# A Minibinder Against an M23 Peptidase Domain

The target was a peptidase M23 domain-containing protein from Cytophagales, possibly a single domain of it: MSLITTLQSYSSFSPVISADRPFRKLDFTAGNTDLPALDLTDTTAFSDYVFGKMLDNGRYVGVGGYNEHRVIYRRSAHFGDYAAEGRCIHLGVDIWAEAHTPVCNPLPGVVQSIAFNDNFGDYGPTIILRHELDEFVFHTLYGHLTLASLEHIFVGQEIGAGEPFTAIGDYPENGNWPPHLHFQLITELSGYHGDYPGVASLTDRQTYLENCPDPNLILRIGALDFGS

The starting design was a 77-residue minibinder: MTLLEKLHASRSGSDMPGLPELRRFHVEILRKHGVPNIDEGGRRVILTDPRDFEPFRRAVREMVALVEEFQAARRAQ

The site centered on a target strand running from Gln112 to Asn117, flanked by loops and a helical patch at Leu147 to Glu151. The binder laid its own strand, residues 44 to 47, alongside. Its second helix reached target Asp118, Asn119 and Pro172, while its third ran from Val155 across the helical patch to Asp170 and Tyr171. Below, residues numbered up to 77 are the binder's, and higher numbers are the target's.

All structures and binding changes described here were predicted by computation, and none was observed experimentally. Each mutant was made from, and compared with, the best design so far, called the working design.

## Helix contacts near Phe154 and Pro172

The first mutant combined L19I, F53M and E68R. In the second helix, Leu19 had touched target Phe120, Pro172 and Asn176. In the third, Phe53 had rested on Val155, and Glu68 had no lasting partner. When these substitutions were modeled, the complex was stabilized, and the mutant became the working design. Ile19 kept Pro172 and Asn176, Arg68 stayed free, and Met53 reached Ile114 and Phe154, while Leu47 lost its packing against Ile114. Flexible methionine may have fitted that hydrophobic patch better than a rigid ring, although its contribution was not isolated.

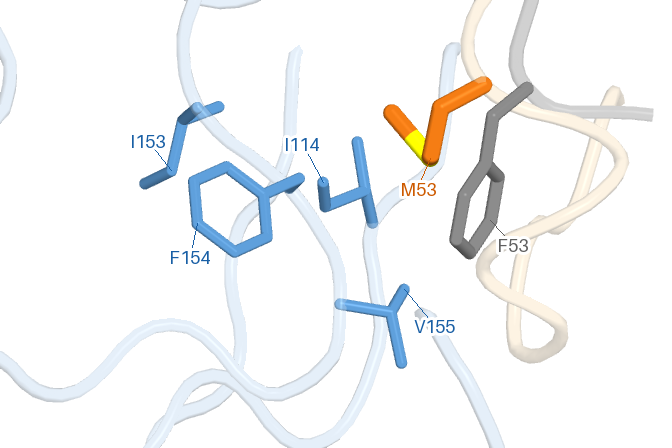
F53M is shown with the old side chain in gray, the new one in orange, and target Ile114, Ile153, Phe154 and Val155 in blue. The close-ups each come from a single predicted structure, whose polar contacts are dashed; the text counts only contacts that most of the models share.

G41S changed a loop residue that made no regular target contact, and F70Y changed a third-helix ring lying against Pro172. The prediction for this pair was stronger binding, and both were carried forward. Ser41 found no partner, and Tyr70 still lay on Pro172. Aromatic rings pack well against proline, but the unchanged contacts did not explain the gain.

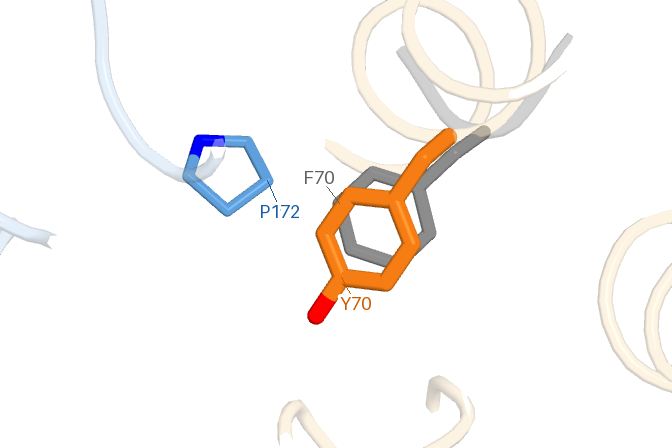
F70Y is shown beside target Pro172.

I19F enlarged a side chain that now touched only Pro172. The modeled complex suggested essentially unchanged binding, so Ile19 stayed. Phe19 left Pro172 for Asp118, Asn119, Phe120 and Asn176. Arg23 gained a hydrogen bond to the Asp118 backbone, while Arg44 lost one to Asn117. These exchanges may have balanced out.

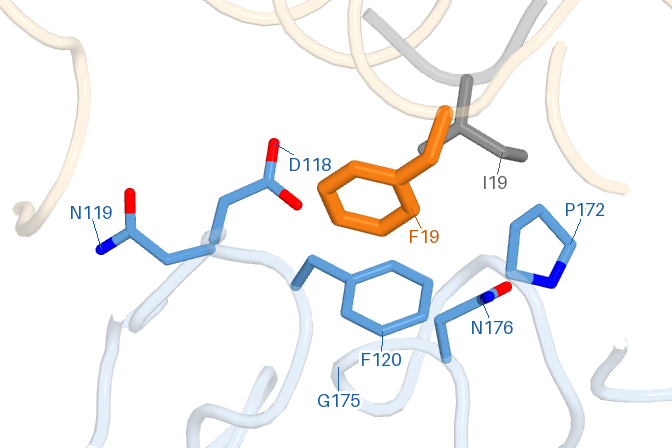
I19F is shown among target Asp118, Asn119, Phe120, Pro172 and Asn176.

I19S and R23M altered the second-helix residues touching Pro172 and Asp118, respectively. Following these substitutions, the binder was predicted to bind more weakly, and they were dropped. Met23 lay against Asp118 and Asn119, but Ser19 no longer held the target. Lost hydrophobic bulk at 19 was a plausible cause, as was lost positive charge beside Asp118.

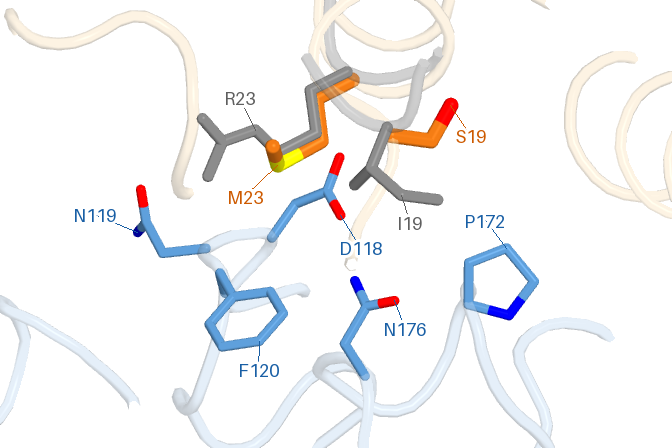
R23M and I19S are shown with target Asp118, Asn119, Phe120 and Pro172.

## The paired strands and their surroundings

L22S, I46L and D49E were tested together. Leu22 in the second helix had touched Pro172, Ile46 in the strand had touched His193, and the loop residue Asp49 had no consistent partner. The predicted interaction suffered greatly, and the mutant was discarded. It could not be placed reliably on the target, so its contacts were unknown. Removing a hydrophobic group at 22 or reshaping one at 46 might have contributed.

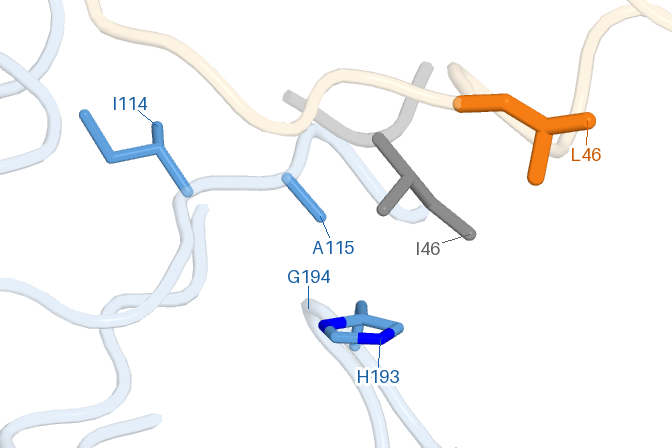
I46L is shown near target Ile114, Ala115, His193 and Gly194, with the mutant laid onto the earlier design's pose.

V64N replaced a third-helix valine that sat against target Leu147 and Ala148. When it was modeled, the complex was strongly destabilized, so valine was retained. Asn64 kept Ala148 and hydrogen-bonded to Glu151, but left Leu147. Although Arg57 gained a hydrogen bond to the Ile153 backbone, the salt bridges from Arg61 to Glu151 and from Arg74 to Asp170 disappeared. A polar amide probably suited this nonpolar spot poorly and may have unsettled the helix.

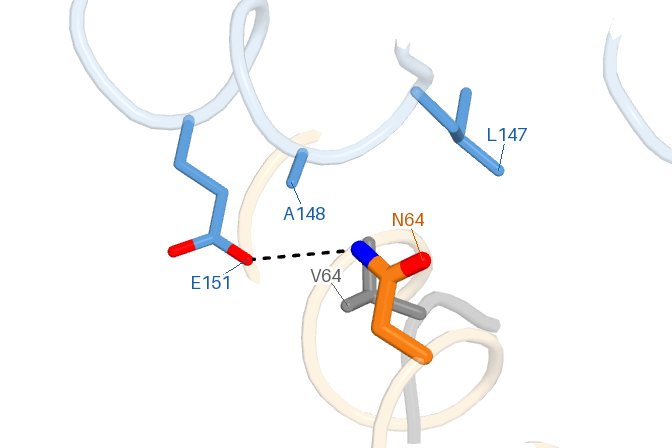
V64N is shown with target Leu147, Ala148 and Glu151.

L47Q changed the end of the binder strand, where Leu47 shared a backbone hydrogen bond with Ile114. Here the predicted binding was flat, and the working design stood. Gln47 preserved the bond and leaned against Ile114, which Phe56 now also touched. The backbone pairing apparently did not require leucine.

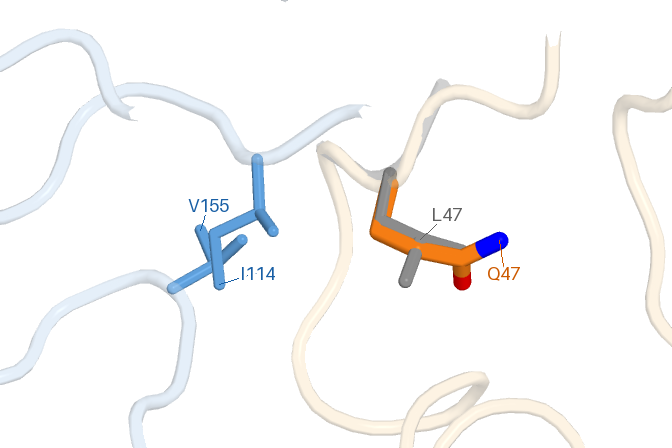
L47Q is shown beside target Ile114 and Val155.

Another mutant carried R43K, L47A and P50G. Arg43, just before the strand, had touched Asp118 and paired with its backbone. Leu47 had paired with Ile114, and Pro50, at the start of the third helix, had touched Val155. The modeled complex suggested binding similar to the working design's, and none was adopted. Ala47 kept its pairing, Lys43 hydrogen-bonded through its backbone to Asn119 instead, and Gly50 lost Val155. Ile19 shifted from Pro172 to Asn176, and Arg44 lost its bond to Asn117. The edges of the interface seemed able to absorb some rearrangement.

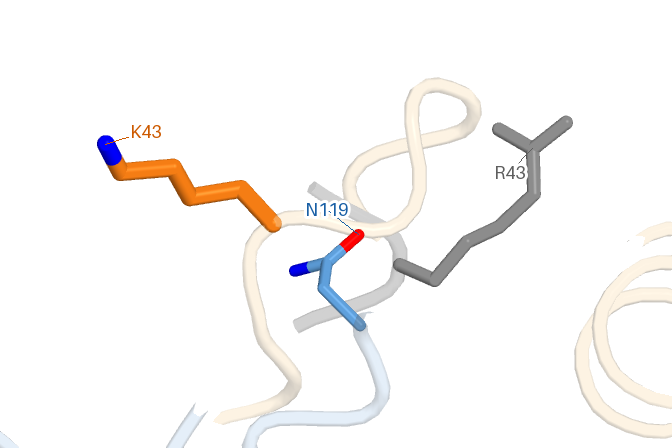
R43K is shown near target Asn119, with the old binder laid onto the new pose.

R23K and R44E changed two arginines. Arg23 had touched Asp118, while Arg44, in the strand, had a hydrogen bond to Asn117 and a salt bridge to Asp195. Following these substitutions, the binder was expected to bind about as strongly as before, so both arginines stayed. Glu44 only grazed Ala115, Phe116 and Asn117, but Lys23 formed a salt bridge with Asp118 and a hydrogen bond to its backbone. Either one charge pair compensated for the other, or neither mattered much.

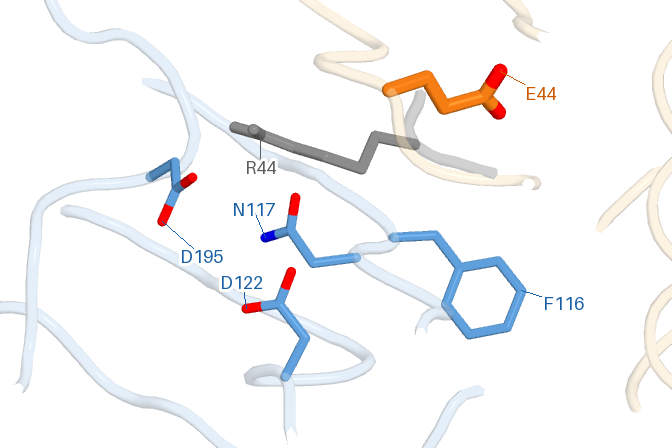
R44E is shown with target Phe116, Asn117, Asp122 and Asp195.

S41I, V45A and D49A came together. The loop residues Ser41 and Asp49 had no regular partners, whereas Val45, in mid-strand, paired with the Phe116 backbone. The computed interaction suffered, and the mutant was set aside. Ala45 kept the pairing, both loop positions remained free, and Ile19 gained Asn176. These contacts did not explain the loss, though alanine favors strand structure less than valine does.

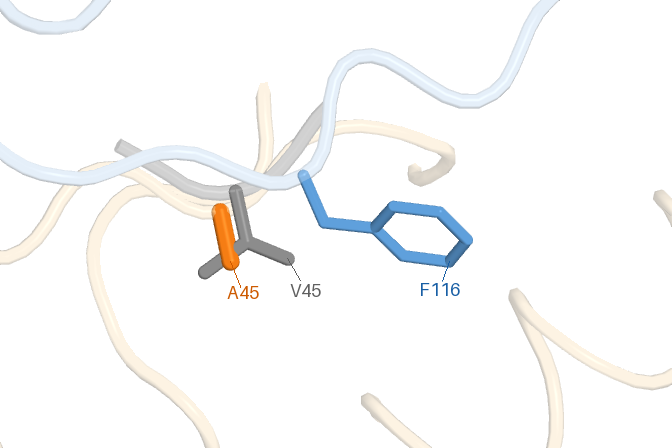
V45A is shown beside target Phe116.

## Helical positions in and beyond the interface

S10A changed a first-helix residue with no lasting target contact. When it was modeled, the complex was stabilized, and Ala10 entered the working design. It made no lasting contact either. Alanine favors helices more than serine does, so the benefit may have come through the binder's own fold.

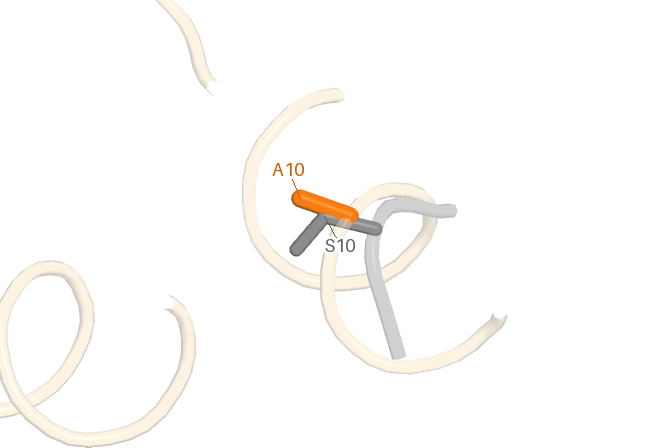
S10A is shown with no target residue close enough to be drawn.

F25R, V64A and E69V followed. Phe25 in the second helix and Glu69 in the third had no regular partners, and Val64 touched Leu147 and Ala148. The prediction was improved binding, and all three were carried forward. Arg25 and Val69 remained free, and Ala64 touched only Ala148. Phe56 gained Ile114 and Val60 gained Leu150, while Arg23 lost Asp118 and Gln71 lost Pro172. A small nonpolar residue at 64 may have let the helix settle where asparagine could not, but the other substitutions could equally have been responsible.

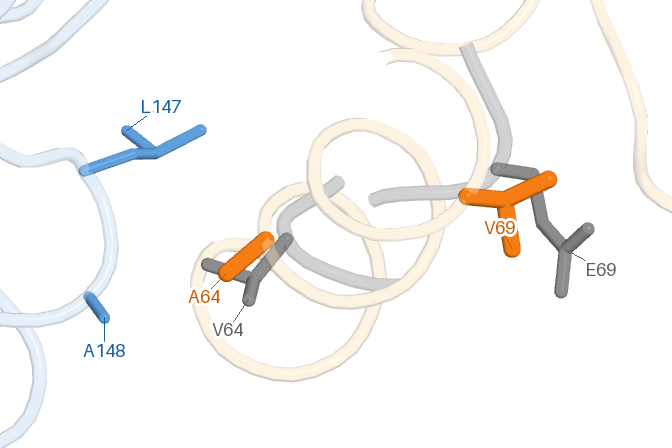
V64A and E69V are shown with target Leu147 and Ala148.

## The binder strand and its flanking loops

T48N replaced the threonine just after the strand, which rested against target His193. The modeled complex suggested much looser binding, and Thr48 was kept. Asn48 scarcely reached His193, Pro50 lost Val155, and Met53 lost Ile114. The compact, branched threonine probably helped position the loop leading into the third helix.

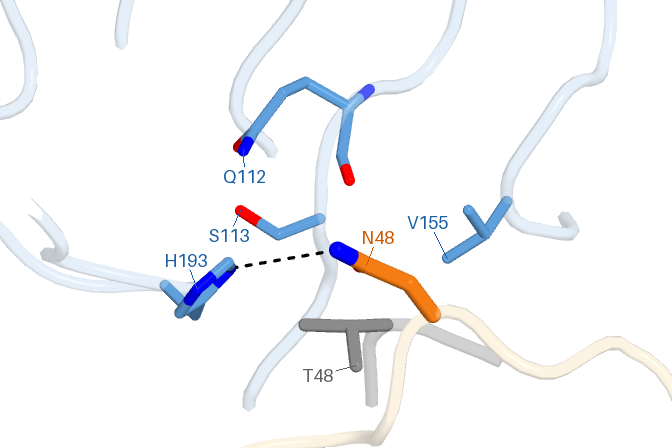
T48N is shown with target Gln112, Ser113, Val155 and His193.

L22I, R43V and L47E were combined. Leu22 had touched Pro172, Arg43 had touched Asn119 and paired with Asp118, and Leu47 had paired with Ile114. Following these substitutions, predicted binding was weaker, and they were not kept. Ile22 retained Pro172, and Val43 retained the pairing. Glu47 lay against Ile114 and Val155 but lost its backbone bond, and Thr48, Pro50 and Met53 lost their contacts with His193, Val155 and Ile114, respectively. A charge beside hydrophobic residues may have displaced this segment, though L47E was not tested alone.

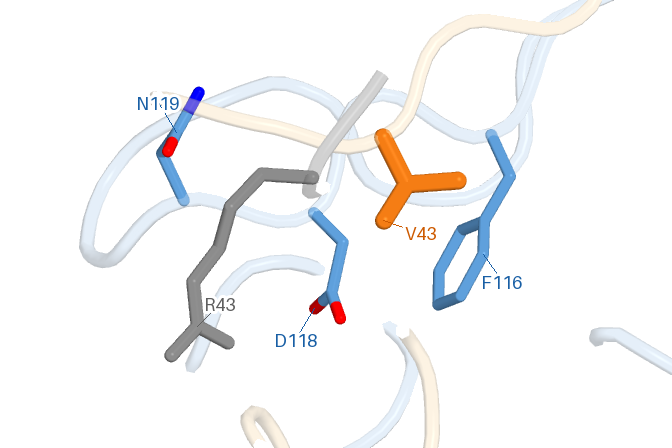
R43V is shown with target Phe116, Asp118 and Asn119.

V45E put a charge at the strand position paired with Phe116. The modeled interaction suffered severely, and valine stayed. Glu45 merely brushed Ile114, Ala115 and Phe116, and the backbone bonds at both 45 and 47 disappeared, although Ile19 and Arg23 gained contacts. A carboxylate in these nonpolar surroundings probably disrupted the strand pairing.

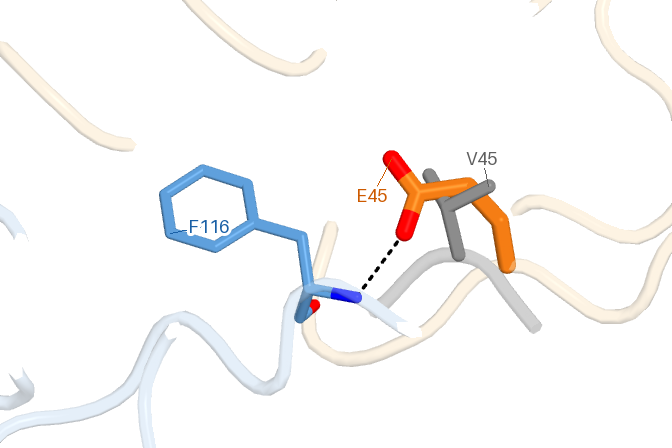
V45E is shown beside target Phe116.

L47T placed a branched, polar residue where leucine paired with Ile114. When it was modeled, the complex was greatly destabilized, so Leu47 remained. Thr47 kept the backbone bond and touched Ile114, so the contacts gave no explanation. Since glutamine and alanine had been tolerated, branching next to the backbone was a likelier difficulty than polarity or small size.

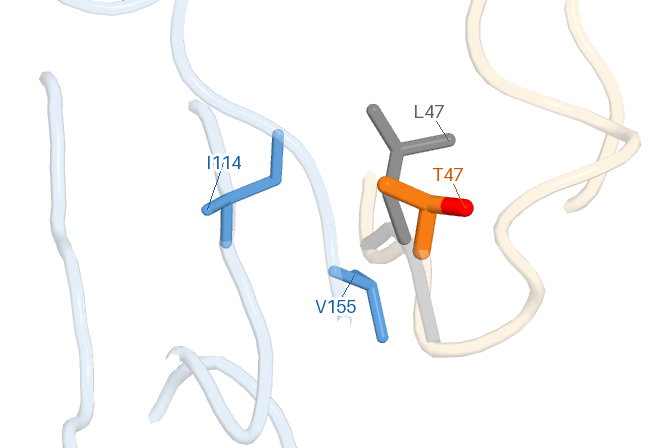
L47T is shown beside target Ile114 and Val155.

R43K, V45I and D49Q were tried together. Arg43 had paired with Asp118 and touched Asn119, Val45 had paired with Phe116, and Asp49 had grazed Val155. Predicted binding was down, and the working design was unchanged. Lys43 and Gln49 behaved like their predecessors, but Ile45 lost its backbone bond and Met53 lost Ile114. Because R43K had appeared in a neutral mutant, crowding by the larger isoleucine was a reasonable, though unproven, explanation.

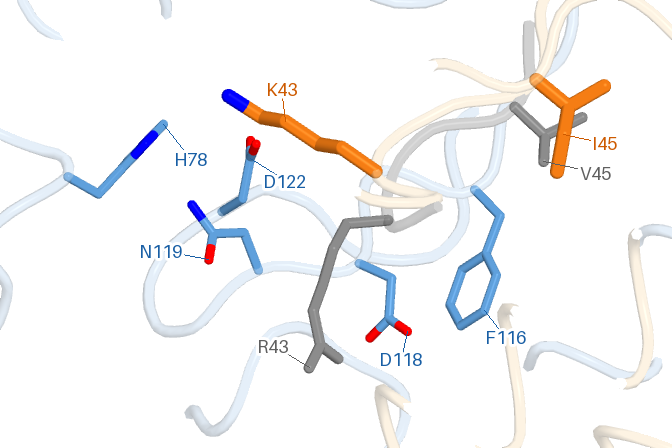
R43K and V45I are shown with target His78, Phe116, Asp118, Asn119 and Asp122.

## The complete interface

The best design carried S10A, L19I, F25R, G41S, F53M, V64A, E68R, E69V and F70Y. It had a confidently modeled interface and was predicted to bind far better than the starting design.

Its sequence was: MTLLEKLHAARSGSDMPGIPELRRRHVEILRKHGVPNIDESGRRVILTDPRDMEPFRRAVREMAALVRVYQAARRAQ

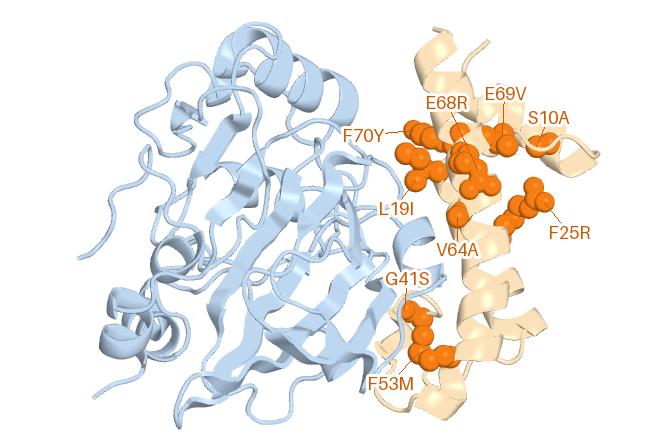
The final complex is shown with the target in pale blue, the binder in pale orange, and side chains that differ from the start as orange spheres.

For this target, the predictions favored backbone pairing of binder residues 43, 45 and 47 with Asp118, Phe116 and Ile114, together with Ile46 and Thr48 against His193. Valine was preferred at 45, since every mutant that replaced it fared worse. Position 47 accepted leucine, glutamine or, alongside other changes, alanine.

In the third helix, the favored design set nonpolar side chains at 53, 56, 60 and 63 against the surface formed by Ile114, Phe116, Leu147, Leu150 and Phe154, with a small nonpolar residue at 64 facing Ala148. Hydrophobic residues at 19 and 22 and an aromatic ring at 70 surrounded Pro172. Arginines at 61 and 74 paired with Glu151 and Asp170, whereas the salt bridge from 44 to Asp195 appeared replaceable. Away from the target, helix-forming alanine was favored at 10.

The predictions argued most clearly against glutamate at 45, threonine at 47, and asparagine at 48 or 64. Serine at 19 or 22 and glutamate at 47 were also suspect, although each was seen only in combination with other substitutions.